The target is an NmrA-like domain-containing protein from Fusarium, possibly a single domain of it: MAISSAGPAVPKVEVDEVTGEDILTWRVPLTRDGAAVHVALDDCGFYVRWLFENPQEADGRDLEVAIEHVHYHDLAKAFEQVTGRKARFIDVNFETYWREGSLAETADRPVGVAADASDSANMTIKQNFTGWWNIWRASGYNKGVIQRDYDLLDRIFPGRIRTAEQFLRRIDQEERKRGSTLWDKMVANKPILKVQEDGFTSVRDL

The starting binder is a nanobody of 112 residues: EVQLVESGGGLVQAGGSLRLSCVASGIDSGLNFMAWYRQPPGNERDWVATIYGSSPTYADSVKGRFTVSRDNAKNTLYLQMNSLEPEDTATYYCWDFLYFIWGQGTLVTVSS

Structure prediction before any mutation:
């Protein structure tokens, strides 16, 4: 299994130089104030049903679902609270990310050809995810260039997952039903988020 | 060698409309990560709208009045501005998140 084919935001287990303990580390170019939107796929079925059952309210509306805008220092803290294991976020520049990050080996490969409306505009994985990270760097606190209507989502689905901690707890609970844990899943570099495009180098294909 | 060139600014009465264009050159990856910003006289640049994926997003101050769109065949990003108000007076810039570049700007003046 090619672990290096994981998504753009896959952490690695590192060793804390002071304590000698394992520490799950996100080394990503998000910045301290940036945030990325994450989706709980299990919640999506509810939103799809709601759209079919409420056509008059849903008409003309793009329903953009999300858990929350996730700041990665909060993600690391949520991971610690759920697992009792150490985690951290380390902001890195793009030079470091494309040299050492989860997608570095595939950086020069093209993304998939699914978006045929721009056939003359081929992007490499590096170009695509550099733009992708830059969008999220500019989106912190739901006050930037990508926003979500969390009040609407709360109204539609009061039982939705609202935080990274709630999401990680659900994943840990599901893994424990299988005799595993969230920690075991993350150490094995198995993705818990589906961020890959359909195409040549997705996490699902490996 | 990537360049963005805005056009379509001018003087318009309150309640009027303008369409701004941002023509990109030297981009062969498409207009996938683009935004409009504006800089009112004597103020900082403010975010106006973003196009990423299929659904654009807008600042609250322009929602329902402004529409961003793109034509990848022409490498052009558009901003349709309707129901203009004097507060919309600014130099409007397009921005590319992939290449980290600004255009030169186009001035919009809305008279009362």
């Amino acid at each position: 299994m090619a672990i290096s084919s994981a998504g753009p935001a896959v952490p690695k287990v590192e060793v804390d130089e002071v304590t000698g303990e394992d520490i799950l580390t996100w080394r990503v170019p998000l910045t301290r104030d940036g945030a990325a939107v994450h989706v709980a796929l299990d919640d999506c079925g509810f939103y799809v049903r709601w759209l079919f059952e409420n056509p008059q309210e849903a008409d003309g509306r793009d329903l953009e679902v999300a858990i929350e805008h996730v700041h990665y220092h909060d993600l690391a803290k949520a991971f610690e609270q759920v697992t009792g294991r150490k985690a951290r976020f380390i902001d890195v520049n793009f030079e470091t990310y494309w040299r050492e990050g989860s997608l570095a080996e595939t950086a020069d490969r093209p993304v998939g050809v699914a978006a045929d409306a721009s056939d003359s505009a081929n992007m490499t994985i590096k170009q695509n995810f550099t733009g992708w990270w830059n969008i999220w760097r500019a989106s912190g606190y739901n006050k930037g260039v990508i926003q979500r209507d969390y009040d609407l989502l709360d109204r539609i689905f009061p039982g939705r997952i609202r935080t990274a901690e709630q999401f990680l707890r659900r994943i840990d609970q599901e893994e424990r039903k299988r005799g595993s844990t969230l920690w075991d899943k993350m150490v094995a570099n198995k993705p818990i988020l589906k961020v890959q495009e359909d195409g040549f180098t997705s996490v699902r294909d490996l | 060698e990537v360049q963005l060139v805005e056009s379509g600014g001018g003087l318009v009465q309150a309640g009027g409309s303008l369409r701004l264009s941002c023509v990109a050159s030297g981009i062969d990856s498409g207009l996938n990560f683009m935004a409009w910003y504006r800089q009112p006289p004597g103020n900082e640049r403010d975010w106006v709208a973003t196009i990423y994926g299929s659904s654009p997003t807008y600042a609250d101050s322009v929602k329902g009045r402004f529409t961003v769109s793109r034509d990848n065949a022409k490498n052009t990003l558009y901003l349709q501005m309707n129901s203009l108000e004097p507060e919309d007076t600014a130099t409007y810039y397009c921005w590319d998140f992939l290449y980290f570049i600004w255009g030169q700007g186009t001035l919009v003046t809305v008279s009362s």

The site centres on a helical stretch of the target from Gln127 to Ala138, with neighbouring loops around Glu64, Met123 and Val145. The nanobody meets it with its three binding loops (CDR1, CDR2 and CDR3) and part of its framework. Numbering runs sequentially along each chain and follows no antibody scheme.

All structures and outcomes here are computed predictions about the interface, and none is measured. Each candidate carries substitutions in the binder and is compared with the parent, the best design up to that point.

## Candidate 1: Phe97Val/Leu98Ala

Problem: Does Phe97Val/Leu98Ala weaken or strengthen the binder's predicted grip?

Solution: It weakens it greatly. In the parent's CDR3, Phe97 packs against target Asn134, Ile135 and Val145 and hydrogen-bonds to Asn134 through its backbone, while Leu98 rests on target Gln127 and Thr130. With both shortened, no reliable pose emerges. Lost nonpolar surface is a likely cause, though the two effects cannot be separated.

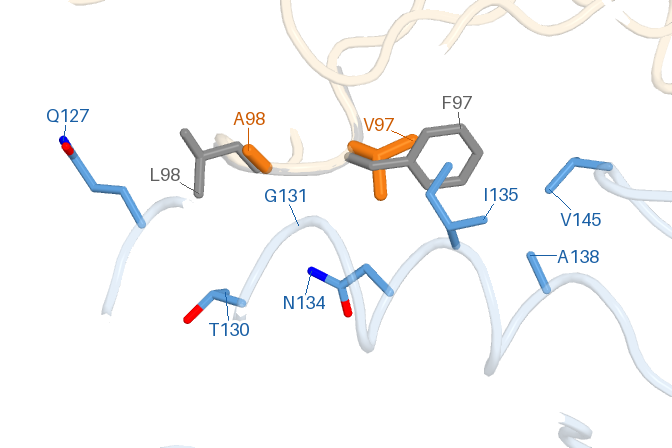
Phe97Val/Leu98Ala laid onto the parent's pose near target Thr130, Asn134 and Val145, with old side chains gray, new ones orange and target residues blue. Throughout, dashed lines are the polar contacts of just the one model drawn; only those that persist from model to model count as bonds in the text.

## Candidate 2: Asp28Ser

Problem: Could Asp28Ser cost the binder some of its grip?

Solution: Yes, the predicted grip loosens. Asp28, in CDR1, only grazes target Ser120 and Asn122, yet the serine variant cannot be placed with confidence. Such faint contacts do not explain the loss.

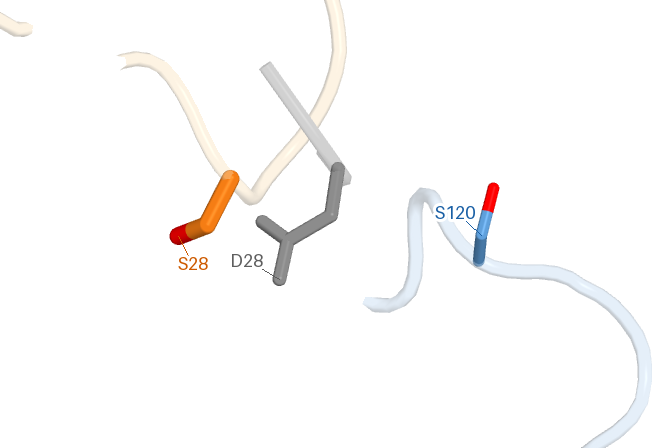
Asp28Ser beside target Ser120.

## Candidate 3: Asn32His

Problem: How does binding shift, if at all, with Asn32His?

Solution: Predicted binding hardly shifts. Asn32 of CDR1 leans on target Met123, and histidine keeps that contact while also reaching Asp119 and Ser120. Touching more of the target is not automatically a gain, and the parent stays.

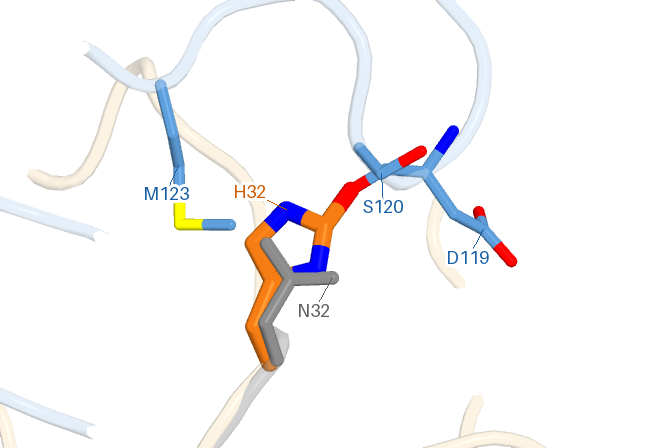
Asn32His with target Asp119, Ser120 and Met123.

## Candidate 4: Ser29Trp/Asn32Trp

Problem: How is binding affected by Ser29Trp/Asn32Trp?

Solution: Very negatively, the prediction says. In the parent's CDR1, Ser29 skims target Ala121, Asn122, Met123 and Gln127, and Asn32 lies against Met123. The variant has no dependable pose. Two indole rings may crowd this edge of the site, although either alone could be responsible.

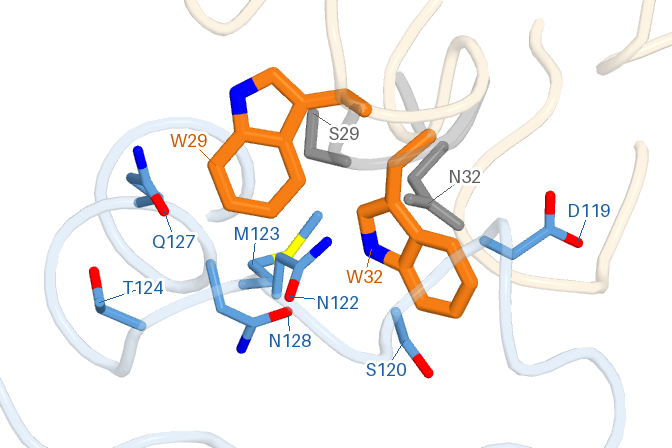
Ser29Trp/Asn32Trp near target Asn122, Met123 and Gln127.

## Candidate 5: Phe97Tyr

Problem: How does the Phe97Tyr variant bind compared with the parent?

Solution: It is predicted to bind far more weakly. Tyrosine adds just a hydroxyl to the CDR3 ring that sits against target Asn134, Ile135 and Val145, but the model can no longer settle on a pose. This largely nonpolar patch may offer the hydroxyl neither room nor a hydrogen-bond partner.

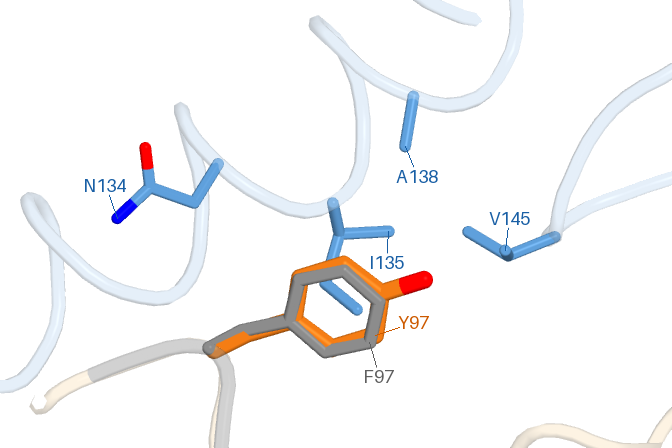
Phe97Tyr laid onto the parent's pose near target Asn134, Ile135 and Val145.

## Candidate 6: Phe33Tyr

Problem: Does Phe33Tyr weaken or strengthen the predicted grip?

Solution: It strengthens it. Phe33, in CDR1, packs against target Met123, Asn128 and Gly131. Tyrosine hydrogen-bonds to Asn128 and packs against Asn128, Gly131, Trp132 and Ile135. The chemical change is the same as at position 97, but here a polar partner is within reach, which plausibly repays the cost of taking a hydroxyl out of water. This candidate becomes the parent.

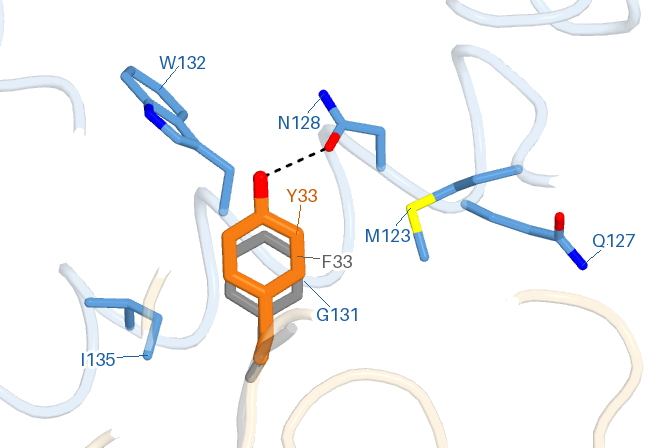
Phe33Tyr with target Asn128, Gly131, Trp132 and Ile135.

## Candidate 7: Gly53Tyr

Problem: Could Gly53Tyr cost the binder some of its grip?

Solution: Yes, the predicted grip loosens sharply. Gly53, in CDR2, just brushes target Asp198, and tyrosine there leaves the pose uncertain. Glycine takes little space and allows unusual backbone angles, and the loop may rely on either property.

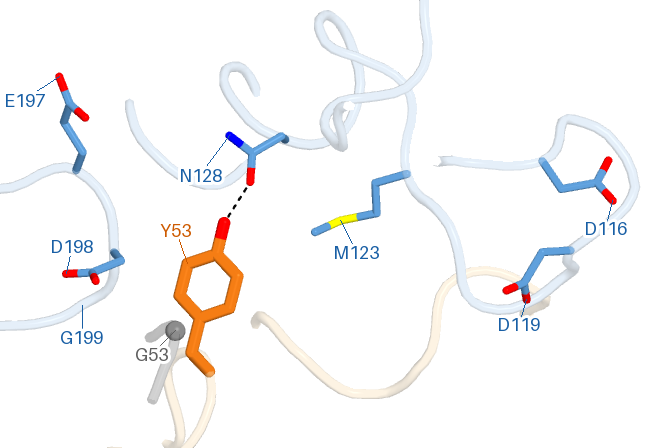
Gly53Tyr near target Asn128, Glu197 and Asp198.

## Candidate 8: Thr57Val

Problem: Which way, if any, does binding move with Thr57Val?

Solution: It moves far downward in the prediction. Thr57 of CDR2, which bonded to the backbone of target Val145 in the starting design, hydrogen-bonds to target Glu64 in this parent. Valine has nearly the same shape with a methyl in place of the hydroxyl, and yields no trustworthy pose. That points to the hydroxyl as the part that matters.

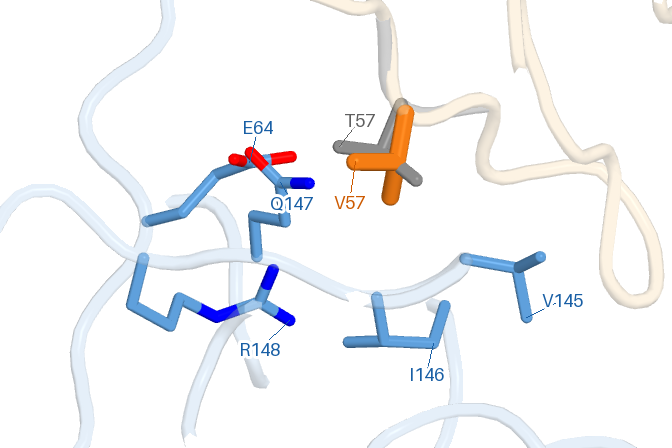
Thr57Val laid onto the parent's pose near target Glu64 and Val145.

## Candidate 9: Tyr52Trp

Problem: What does Tyr52Trp do to binding?

Solution: It improves predicted binding. In CDR2, Tyr52 hydrogen-bonds to target Trp132 and the backbone of Gln196, and packs against Trp132, Trp136, Ile146, Gln196 and Asp198. Tryptophan gives up those hydrogen bonds, keeps the packing and extends it to Ile135 and Glu197. In this hydrophobic hollow, a broader ring appears to be worth more than the polar bonds. Trp52 joins Tyr33 in the new parent.

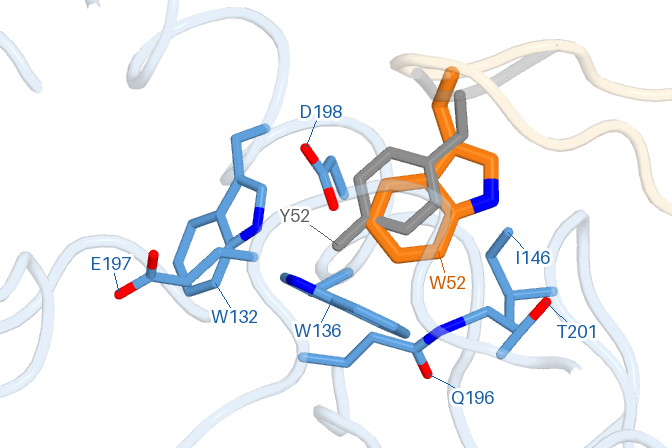
Tyr52Trp with target Trp132, Trp136, Ile146 and Gln196.

## Candidate 10: Phe97Leu

Problem: How does the Phe97Leu variant compare with the parent?

Solution: It is expected to bind much more weakly. Leucine keeps the backbone hydrogen bond and packing with target Asn134 but loses Ile135 and Val145. Elsewhere, binder Trp47 gains contact with target Gly144, while binder Thr57 loses its bond to Glu64. Being hydrophobic seems insufficient here without the reach and flat shape of phenylalanine.

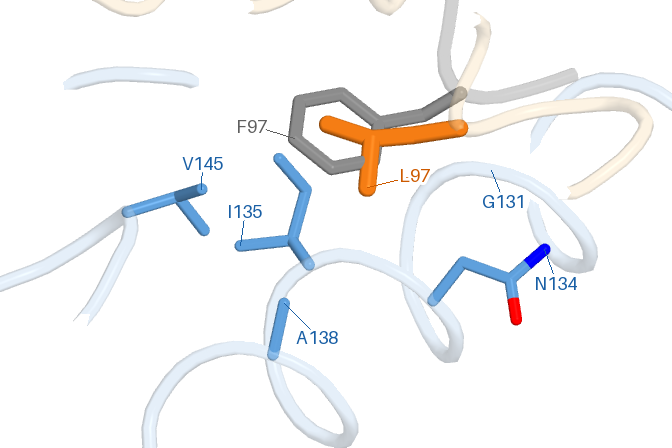
Phe97Leu with target Asn134, Ile135 and Val145.

## Candidate 11: Ser29Arg/Trp52Arg

Problem: Is the predicted grip weaker or stronger with Ser29Arg/Trp52Arg?

Solution: Much weaker. In the parent, Ser29 now rests on target Met123, and Trp52 fills the hollow by target Trp132, Trp136 and Ile146. The two arginines give no convincing pose, even with acidic target Glu197 and Asp198 nearby. A charge in that hollow is probably costly, but Arg29 may contribute too.

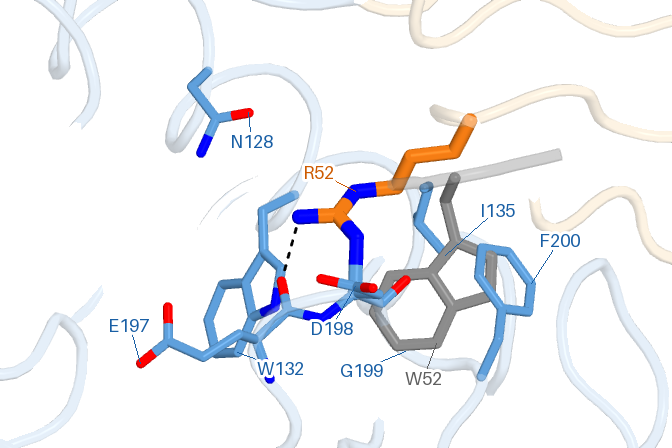
Trp52Arg near target Trp132, Glu197 and Asp198.

## Candidate 12: Tyr33Lys/Phe97Tyr

Problem: Could Tyr33Lys/Phe97Tyr loosen the binder's hold?

Solution: Yes, the predicted hold loosens severely. Lysine removes the ring that lies along the target helix and bonds to Asn128, tyrosine again alters the ring facing target Ile135 and Val145, and no firm pose results. Phe97Tyr alone was already very damaging in an earlier parent, so we learn little about lysine.

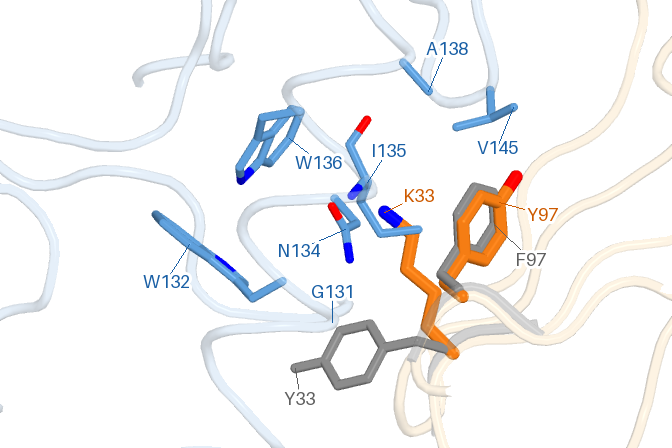
Tyr33Lys/Phe97Tyr laid onto the parent's pose near target Trp132, Ile135 and Val145.

## Candidate 13: Gly53Phe

Problem: Does binding shift with Gly53Phe, and in which direction?

Solution: Predicted binding shifts downward. Where glycine scarcely reaches target Asp198, phenylalanine packs against both Asn128 and Asp198, but binder Thr57 loses its hydrogen bond to target Glu64. A ring pressed against polar residues may gain little while displacing CDR2, a reading that also fits Gly53Tyr.

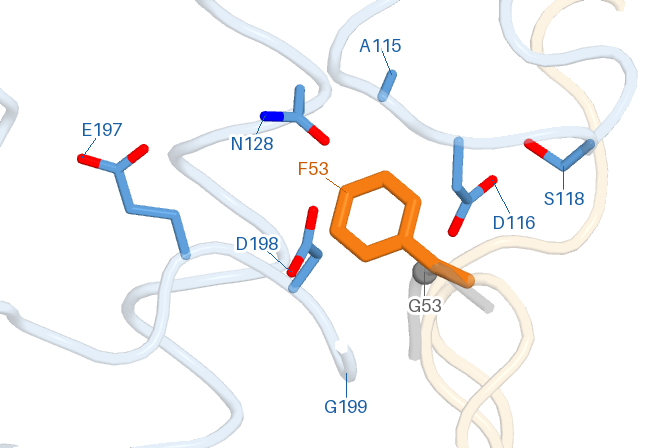
Gly53Phe with target Asn128 and Asp198.

## Candidate 14: Ser29Asp

Problem: How does binding respond to Ser29Asp?

Solution: Very negatively in the model. Ser29 sits against target Met123, and with aspartate the binder has no well-defined pose. A carboxylate is expensive to pull out of water beside a nonpolar methionine. Since the variants carrying Trp29 or Arg29 also fare badly, this spot may prefer something small and neutral.

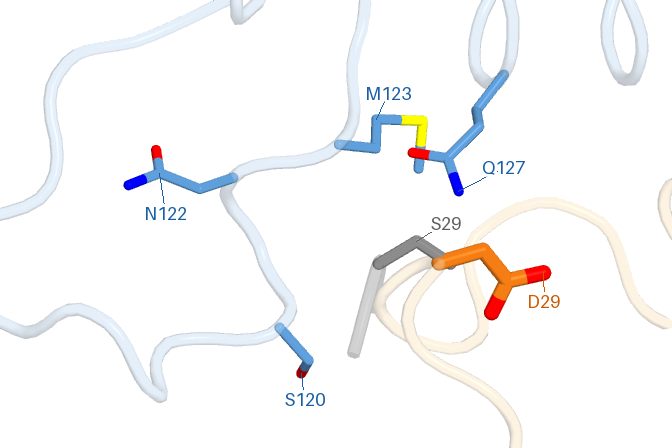
Ser29Asp near target Asn122, Met123 and Gln127.

## Candidate 15: Trp52Leu

Problem: How well does the Trp52Leu variant bind next to the parent?

Solution: Far less well, by prediction. Tryptophan spans the target from Trp132 and Trp136 to Ile146 and the Gln196 to Asp198 segment, whereas leucine produces no credible pose. Together with the results for tyrosine and arginine, this suggests that the hollow favors a large aromatic face.

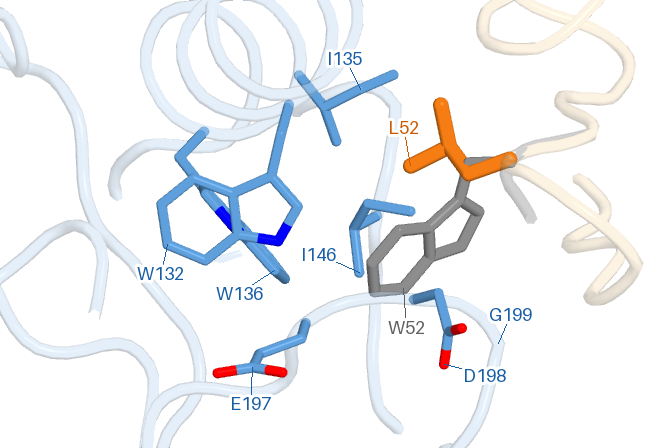
Trp52Leu laid onto the parent's pose near target Trp132, Trp136 and Ile146.

## Candidate 16: Tyr33His/Leu98Tyr

Problem: Does Tyr33His/Leu98Tyr strengthen or weaken the predicted grip?

Solution: It weakens it heavily, and the pose becomes unreliable. Histidine may be too short to reproduce Tyr33's bond to target Asn128, and tyrosine may be too bulky where Leu98 meets target Gln127 and Thr130. This pair cannot tell us which matters more.

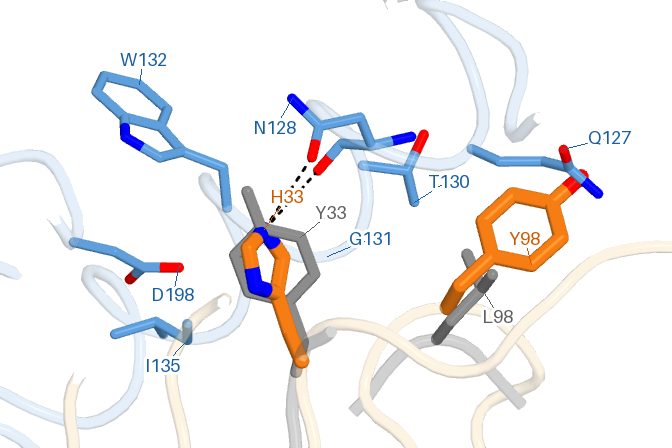
Tyr33His/Leu98Tyr near target Gln127, Asn128, Thr130 and Trp132.

## Candidate 17: Ser55Arg/Phe100Leu

Problem: Could Ser55Arg/Phe100Leu cost the binder some of its grip?

Solution: No, the predicted grip tightens greatly. In CDR2, Ser55 hydrogen-bonds to the backbone of target Gly199, while arginine makes no lasting target contact. In CDR3, Leu100 packs against target Asn134, as Phe100 does. These contacts do not account for the gain. Arginine might be attracted from a distance by acidic target Glu197, Asp198 and Asp205, or leucine might fit more easily, but neither is tested alone. Both pass into the new parent.

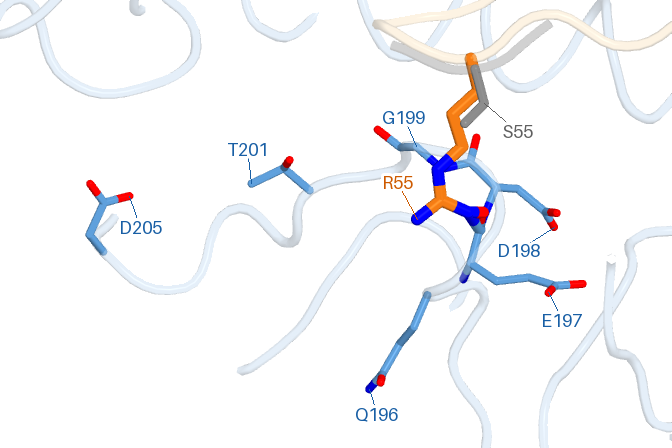
Ser55Arg near target Glu197, Asp198, Gly199 and Asp205.

## Candidate 18: Tyr33Arg/Leu98His

Problem: What shift in binding, if any, comes with Tyr33Arg/Leu98His?

Solution: A large downward shift is predicted. Tyr33 covers target Met123, Asn128, Gly131, Trp132 and Ile135, and Leu98 covers target Gln127 and Thr130. With arginine and histidine, the complex cannot be modelled confidently. More polar side chains probably lie less well along the helix, though the individual effects are unknown.

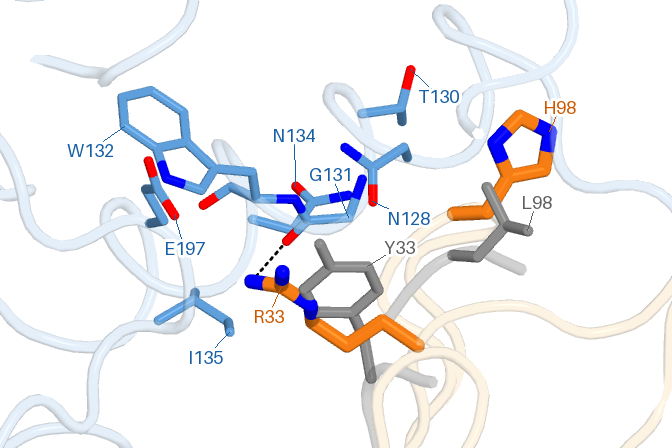
Tyr33Arg/Leu98His near target Asn128, Thr130, Gly131 and Trp132.

## What this target wants

The best design is candidate 17, which carries Phe33Tyr/Tyr52Trp/Ser55Arg/Phe100Leu: EVQLVESGGGLVQAGGSLRLSCVASGIDSGLNYMAWYRQPPGNERDWVATIWGSRPTYADSVKGRFTVSRDNAKNTLYLQMNSLEPEDTATYYCWDFLYLIWGQGTLVTVSS

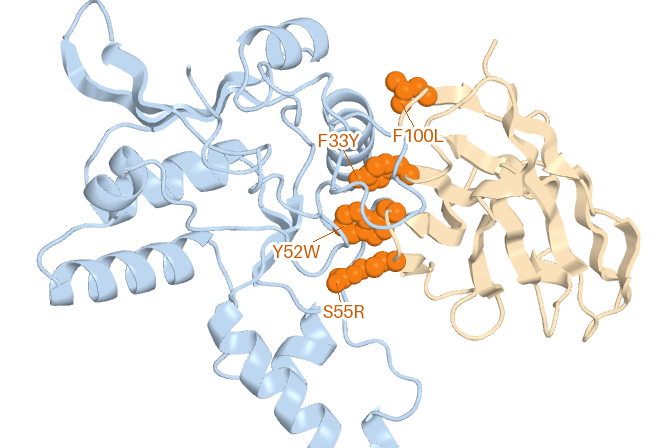
The whole final complex, with the target pale blue, the binder pale orange and side chains that differ from the start as orange spheres.

Its interface is modelled with confidence, and it is predicted to bind far better than the starting nanobody.

The predictions favor three distinct aromatic side chains on the binder. Position 33 does best with tyrosine, lying along the target helix and hydrogen-bonding to Asn128. Position 52 does best with tryptophan, against target Trp132, Trp136 and Ile146. Position 97 does best with phenylalanine, against target Asn134, Ile135 and Val145.

Around them, the predictions favor a hydroxyl at binder position 57 to meet target Glu64, and Arg55 with Leu100 as a pair. Leu98 is worth keeping on target Gln127 and Thr130, though it is never varied alone. The final model also has binder Thr50 bonded to the backbone of target Val145, binder Trp47 against Val145 and Gln147, and binder Arg70 in a salt bridge with target Asp119, all untested by substitution.

At the binder's edges, the predictions favor keeping Asp28, Ser29 and Gly53, with either asparagine or histidine at 32. They argue against a large ring at 53, a negative charge at 29, a hydroxyl on the ring at 97, and trading the ring at 52 or 97 for a smaller aliphatic side chain.